# Substitutions in an antibody Fv designed against Immunity protein 50

Target, Immunity protein 50 from Bacillota (possibly a single domain): MWHESLDKNVFISNLYNEIPELKNVRIAQIKIVDEGDRVTLVFDMPYFADKPPKKWIDAGYNTTIVYLDFFDIREINLKTVNNRYKGNIQITKDTDSTFTIFVTGSVEAKIKAGIGMIQSIEGYCNQLE

Starting Fv: VH: QVQLVQSGAEVKKPGASVKVSCKASGYTFTDYYMHWVRQAPGQGLEWMGYIYPSLGITEYNQKFKDRVTMTRDTSTSTVYMELSSLRSEDTAVYYCARRGINADDDMYWGQGTLVTVSS VL: DVVMTQSPLSLPVTLGQPASISCRSSQSLPPYISLLLLHWFQQRPGQSPRRLIYKASNRDSGVPDRFSGSGSGTDFTLKISRVEAEDVGVYYCSQDDSGLETFGGGTKVEIK

A model of the two together, with the target as the first chain:
Amino acid sequence: MWHESLDKNVFISNLYNEIPELKNVRIAQIKIVDEGDRVTLVFDMPYFADKPPKKWIDAGYNTTIVYLDFFDIREINLKTVNNRYKGNIQITKDTDSTFTIFVTGSVEAKIKAGIGMIQSIEGYCNQLE
Amino acid sequence: QVQLVQSGAEVKKPGASVKVSCKASGYTFTDYYMHWVRQAPGQGLEWMGYIYPSLGITEYNQKFKDRVTMTRDTSTSTVYMELSSLRSEDTAVYYCARRGINADDDMYWGQGTLVTVSS
Amino acid sequence: DVVMTQSPLSLPVTLGQPASISCRSSQSLPPYISLLLLHWFQQRPGQSPRRLIYKASNRDSGVPDRFSGSGSGTDFTLKISRVEAEDVGVYYCSQDDSGLETFGGGTKVEIK
């Protein structure tokens, strides 16, 4: 599953009975920072946490947003013709222990990186579309 | 109970280095970010960077990138911030602050460490 | 670089009266992203800072309900509905973008 090789994966595992595949998720941001040595991928989970913390329930959150960080960037390819990105996200750890990230859908991306982690996971209130 | 205890005040000359420690207790040290924030006398807060103790990953404010080094010792649950090539403008109180994987986690601050840089 | 601009720089208030502090980000972001990144801090005289509000409008543990935050996009407001003596201090907004933080210049709240 996409999260298993990333650092900090325990919190996401505590939020869901089964962590879903990342299919047709809203992609909020793809950021290239630190002179290209860091890429941040920001997306909503396909559905809100099954087992949200009490503070999330009290806040009335209905959406889980995930920030993934990749460092030691080896390759970036990014292609799009529009905005309001939705896509499928696949993350694999290769035999040489590097991460390969594919984004497919209304945005196309390939990222190769030496290090990958879940930077943060937030709840928020998304207005229905 | 979460506590962050910082090392004592330091007086340094220009060109020297300082290494401030922040000892954490009351939580799982490697699960949380540790940020460093400084405050010059009469001035506002200035973010210096963070360290993620599990991986030793650091991100620094570009202003300090060439002069700051953050490290950790997981066996003592301590983070360190070292600032080199000190100038009088580096006179400030230096704070460590704990952050979680999400903002709903409470944030805790150390008591601050005064570093004075004077000839 | 992101710049966070606060106004006013100094805010004298009468006990029991409301206070309002504005914060503007130089970075234009979608409203739902900007909310996630905006936090408010209080520093009482002689103390370490503490966070009051996170994600624009959520109060941290132990923060009285007289404190509220609002706004989105580039413009955010911290309000104190009824100022008390312990509210004296300097208030900072911040933008926390993937752990990279920028503070505003601060607003000093004083009792008249």

The site centres on the target strand spanning M117 to G123. Around it lie target D7 and K8 in a loop, F11, K55 and W56 in helices, and K31 and R38 in other strands. Numbering is sequential along each chain and follows no antibody scheme. All structures and binding effects are predictions, not experimental findings. Each variant is built on, and compared with, the best design so far, called the incumbent.

## VH E59S

Given VH E59S, the model expects essentially unaltered binding, and the starting design stays. In CDR-H2, E59 forms a salt bridge with target R38 but also lies near the like charge of target D34. Serine only grazes R38. Losing an attraction and a repulsion together may roughly cancel out.

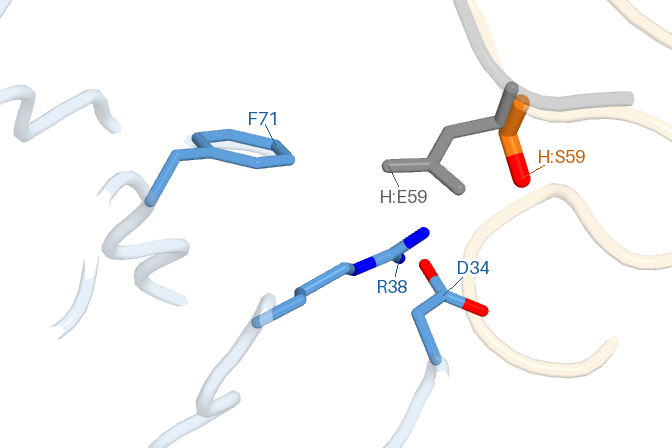
VH E59S near target D34, R38 and F71, with the old side chain gray, the new one orange and target residues blue. Throughout, dashed lines are the polar contacts of just the one model drawn; the discussion ignores those that don't recur across predictions.

## VH A103N

VH A103N is predicted to reduce affinity sharply and is dropped. The backbone of A103, in CDR-H3, hydrogen-bonds to target E122. The variant cannot be placed reliably on the target, so its contacts are unknown. A polar amide may be hard to accommodate so close to the strand.

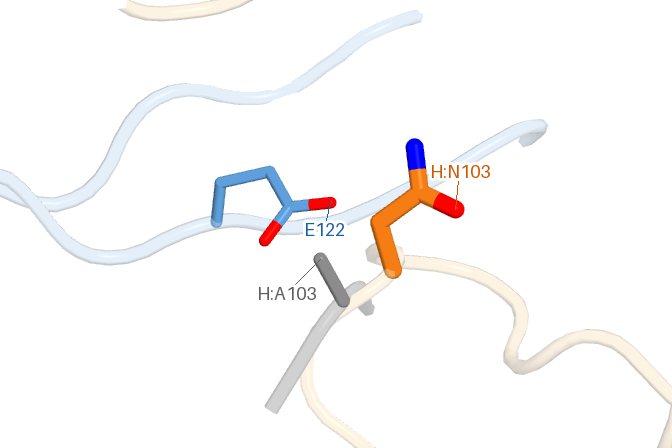
VH A103N beside target E122, with the variant laid onto the earlier design's pose.

## VH N102Y and VL L36Y

VH N102Y with VL L36Y makes a better predicted binder, which becomes the incumbent. In CDR-H3, N102 only brushes the target, whereas tyrosine packs against target F11, L15 and I121 and hydrogen-bonds to the F11 backbone. An aromatic ring with a polar tip plausibly suits this hydrophobic patch between helix and strand.

In CDR-L1, L36 contacts target I65 and Y124, while Y36 keeps Y124 and hydrogen-bonds to the target C125 backbone. VH D31 also gains a salt bridge with target K8. This variant alone cannot apportion credit between the substitutions.

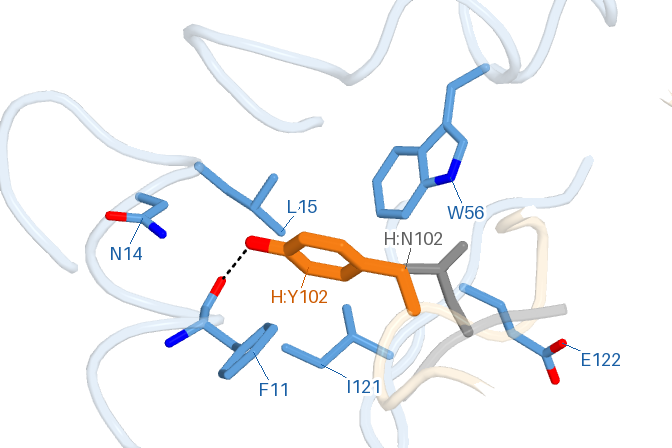
VH N102Y among target F11, L15, W56 and I121.

## VH D31A and VH L55F

Given VH D31A and L55F, the model expects diminished binding, and neither is kept. Alanine in CDR-H1 still touches target F11 but cannot form the salt bridge with K8. In CDR-H2, phenylalanine stays against target D7 but exchanges M117 for I115, and the neighbouring VH S54 loses its hydrogen bond to D7. Either substitution could be responsible.

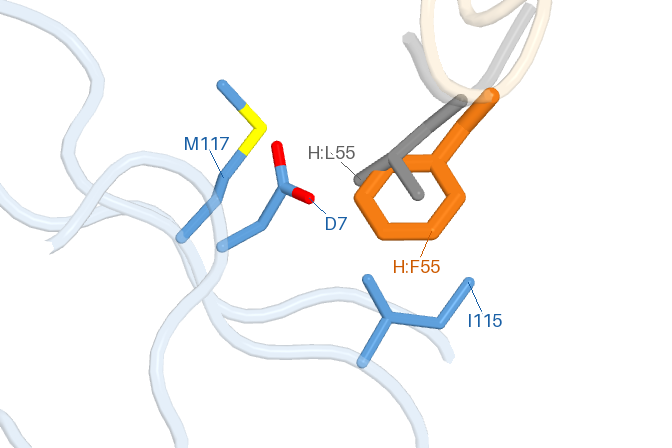
VH L55F near target D7, I115 and M117.

## VH Y33V

VH Y33V is strongly affinity-reducing in the prediction and is discarded. Y33, in CDR-H1, hydrogen-bonds to the backbone of target Q119. Valine is shorter, lacks a hydroxyl and hardly reaches target K8 or Q119. The pose shifts, and VH D31, Y50 and S54 lose their polar links to target K8, R38 and D7, respectively. The tyrosine therefore appears to position the surrounding loops.

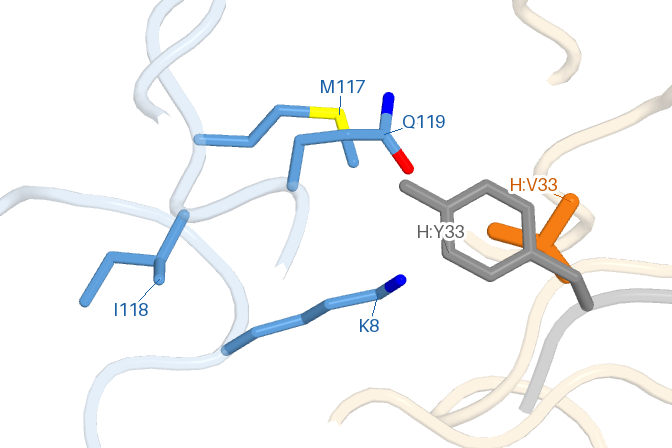
VH Y33V near target K8, M117 and Q119.

## VL E101Y

VL E101Y makes the Fv a better predicted binder and is carried forward. Neither residue at this CDR-L3 position contacts the target consistently. Elsewhere, hydrogen bonds appear between the VH I101 backbone and target S120, and between VL N58 and target Y61. An indirect effect on loop arrangement is possible, but the contacts do not establish a cause.

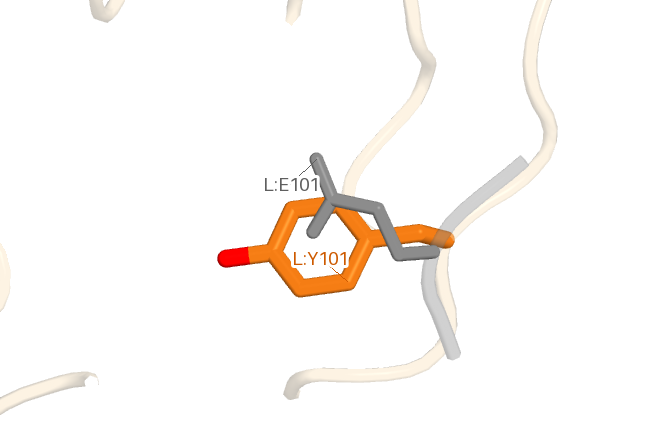
VL E101Y, with no target residue close enough to be drawn.

## VL P30V and VL Y36R

Given VL P30V and Y36R, the model expects much the same binding, so the incumbent stands. Neither CDR-L1 position holds a steady contact before or after, since Y36 no longer engages the target in the current incumbent. VL Y32 and L35 gain packing on target Y124 and Q29, while the VL D97 salt bridge to target K31 and the VH D104 hydrogen bond to target W56 lapse. These changes may offset one another.

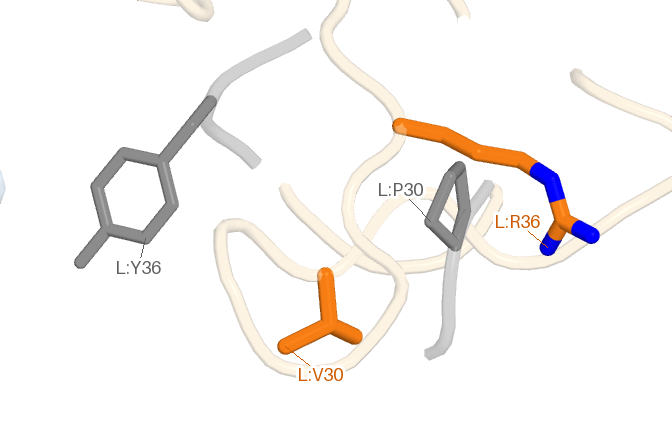
VL P30V and Y36R, with the old binder laid onto the new pose and no target residue close enough to be drawn.

## VH A103V

VH A103V is predicted to be affinity-neutral and is not adopted. Like alanine in this incumbent, valine packs on target E122 and forms a backbone-to-backbone hydrogen bond with target I121. Since valine is about as large as asparagine, polarity or shape may explain the earlier A103N loss better than bulk, although the two backgrounds differ.

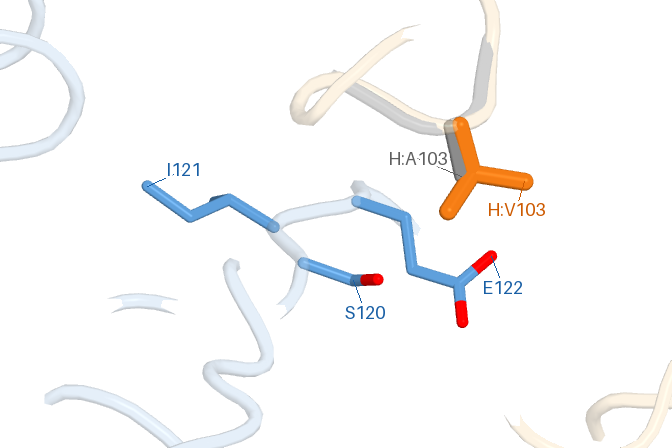
VH A103V against target S120, I121 and E122.

## VL I33V

VL I33V gives an equivalent predicted binder, leaving the incumbent in place. This CDR-L1 isoleucine only skims target R26, and the shorter valine makes no lasting contact. There is apparently little to lose here.

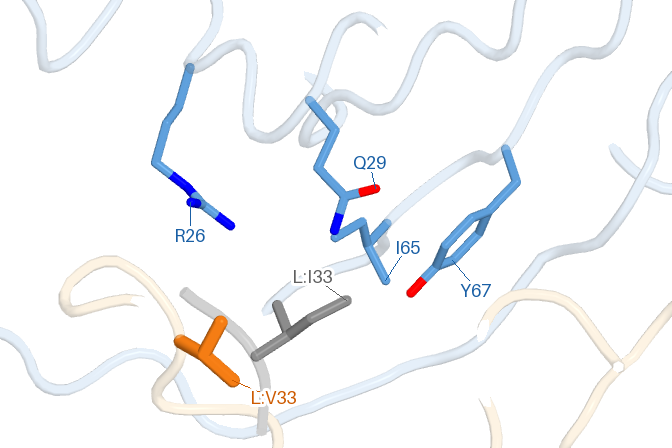
VL I33V near target R26, Q29, I65 and Y67.

## VL Y36S and VL Y54S

Given VL Y36S and Y54S, the model expects little change in binding, and neither is retained. Position 36 remains disengaged. Framework residue Y54 packs on target K55, a contact that serine gives up. The VH A103 backbone meanwhile gains a hydrogen bond to target E122, as VH I101 loses its bond to S120. Both rings seem dispensable in this combination.

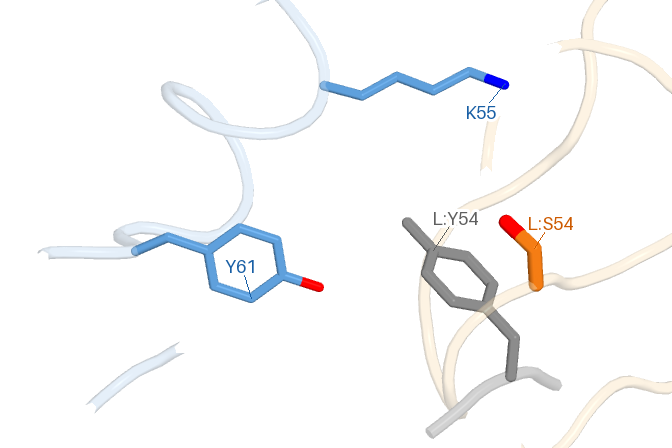
VL Y54S near target K55 and Y61.

## VH D105Y and VL K55M

VH D105Y with VL K55M is predicted to lower affinity greatly, and the pair is dropped. In CDR-H3, D105 is only marginally in contact with target K55, as is its replacement with target F11. In CDR-L2, VL K55 forms a salt bridge with target E122 and a hydrogen bond to the G123 backbone. Methionine packs on target Y61 and E122 but can make neither bond.

VH R99 takes up a salt bridge with E122, yet VH A103 loses its backbone pairing with target I121. Removal of the lysine's charged tip is a plausible cause, though D105Y may also disturb CDR-H3.

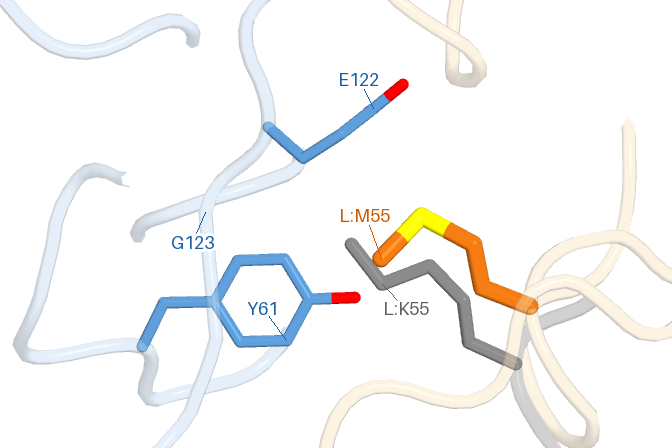
VL K55M beside target Y61, E122 and G123.

## VH D31Q and VL Y54E

VH D31Q with VL Y54E makes a poorer predicted binder and is set aside. Glutamine keeps the contact with target F11 but loses the K8 salt bridge. Glutamate preserves the packing of VL Y54 on target K55 and adds a salt bridge to it, plus a hydrogen bond to target Y61. However, it also approaches the negative target E122. That repulsion, the lost K8 pairing or both may outweigh the new bonds.

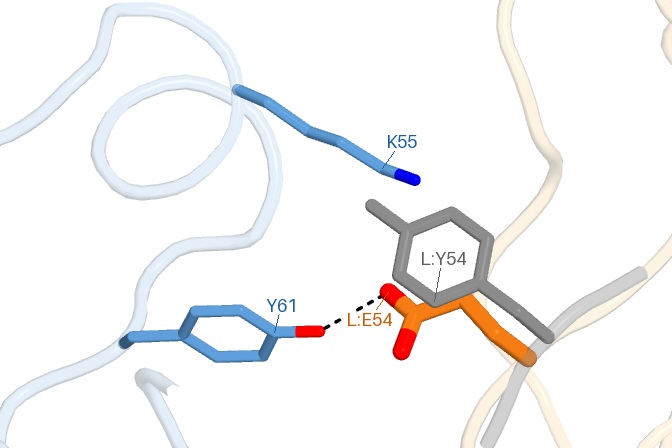
VL Y54E near target K55 and Y61.

## VL Y36L

Given the reversion VL Y36L, the model expects comparable binding, so Y36 stays. Leucine restores packing on target I65 and Y124, where tyrosine has no steady contact, without evident benefit. This tolerance suggests that VH N102Y supplied most of the earlier joint gain.

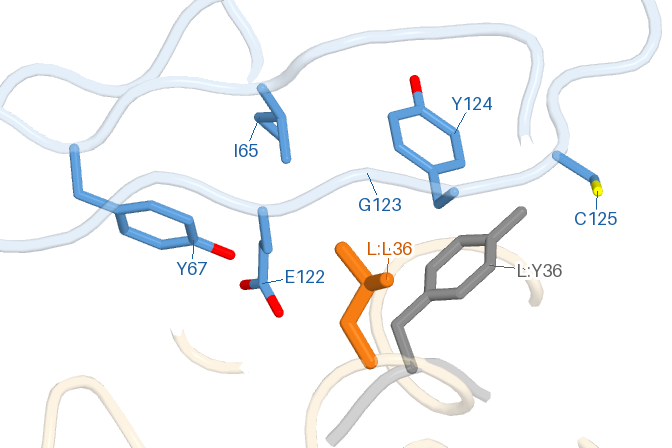
VL Y36L near target I65, Y67, Y124 and C125.

## VH D31L and VL Y32M

VH D31L with VL Y32M is affinity-reducing in the model and is not kept. Leucine packs on target F11 but forfeits the K8 salt bridge. In CDR-L1, methionine trades the tyrosine's faint contacts with target R26 and A28 for packing on R84. Backbone hydrogen bonds from CDR-H3 to target S120 and I121 also disappear. Every variant lacking VH D31 is predicted to bind more weakly, which points to its charge, although each carries a second substitution.

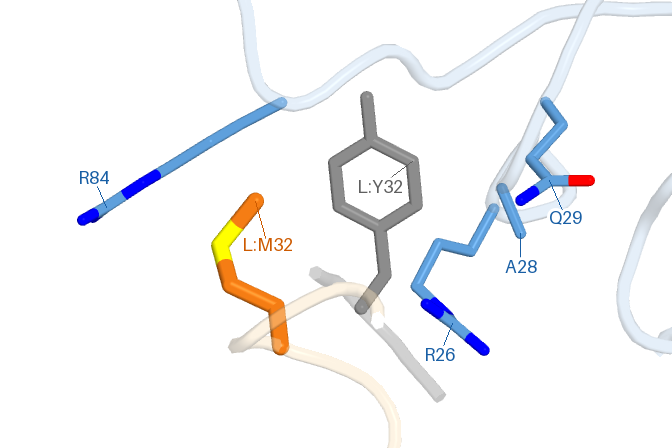
VL Y32M near target R26, A28, Q29 and R84.

## Final design

The best design carries VH N102Y, VL L36Y and VL E101Y. It is predicted to bind far better than the starting Fv, with a confidently modelled interface.

Final Fv: VH: QVQLVQSGAEVKKPGASVKVSCKASGYTFTDYYMHWVRQAPGQGLEWMGYIYPSLGITEYNQKFKDRVTMTRDTSTSTVYMELSSLRSEDTAVYYCARRGIYADDDMYWGQGTLVTVSS VL: DVVMTQSPLSLPVTLGQPASISCRSSQSLPPYISLYLLHWFQQRPGQSPRRLIYKASNRDSGVPDRFSGSGSGTDFTLKISRVEAEDVGVYYCSQDDSGLYTFGGGTKVEIK

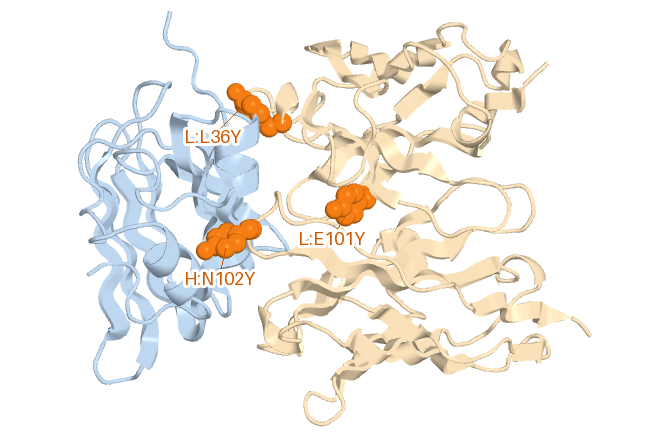
The final complex, with the target pale blue, the binder pale orange and side chains that differ from the start as orange spheres.

## What the predictions favor

The predictions favor a binder that holds the target strand from Q119 to G123 through backbone hydrogen bonds and covers the adjacent hydrophobic patch. That means a tyrosine at VH 33 to reach Q119, a small nonpolar residue at VH 103, and probably a tyrosine at VH 102 against target F11, L15 and I121. Tyrosine is also preferred to glutamate at VL 101, for reasons the contacts leave open.

Around this core, the evidence from paired substitutions supports an acid at VH 31 facing target K8 and a lysine at VL 55 facing target E122. The tested CDR-L1 positions 30, 33 and 36 appear tolerant, as does VH 59. The predictions argue against valine at VH 33, asparagine at VH 103, neutralizing either of those two charge pairs and, more tentatively, adding an acid near target E122.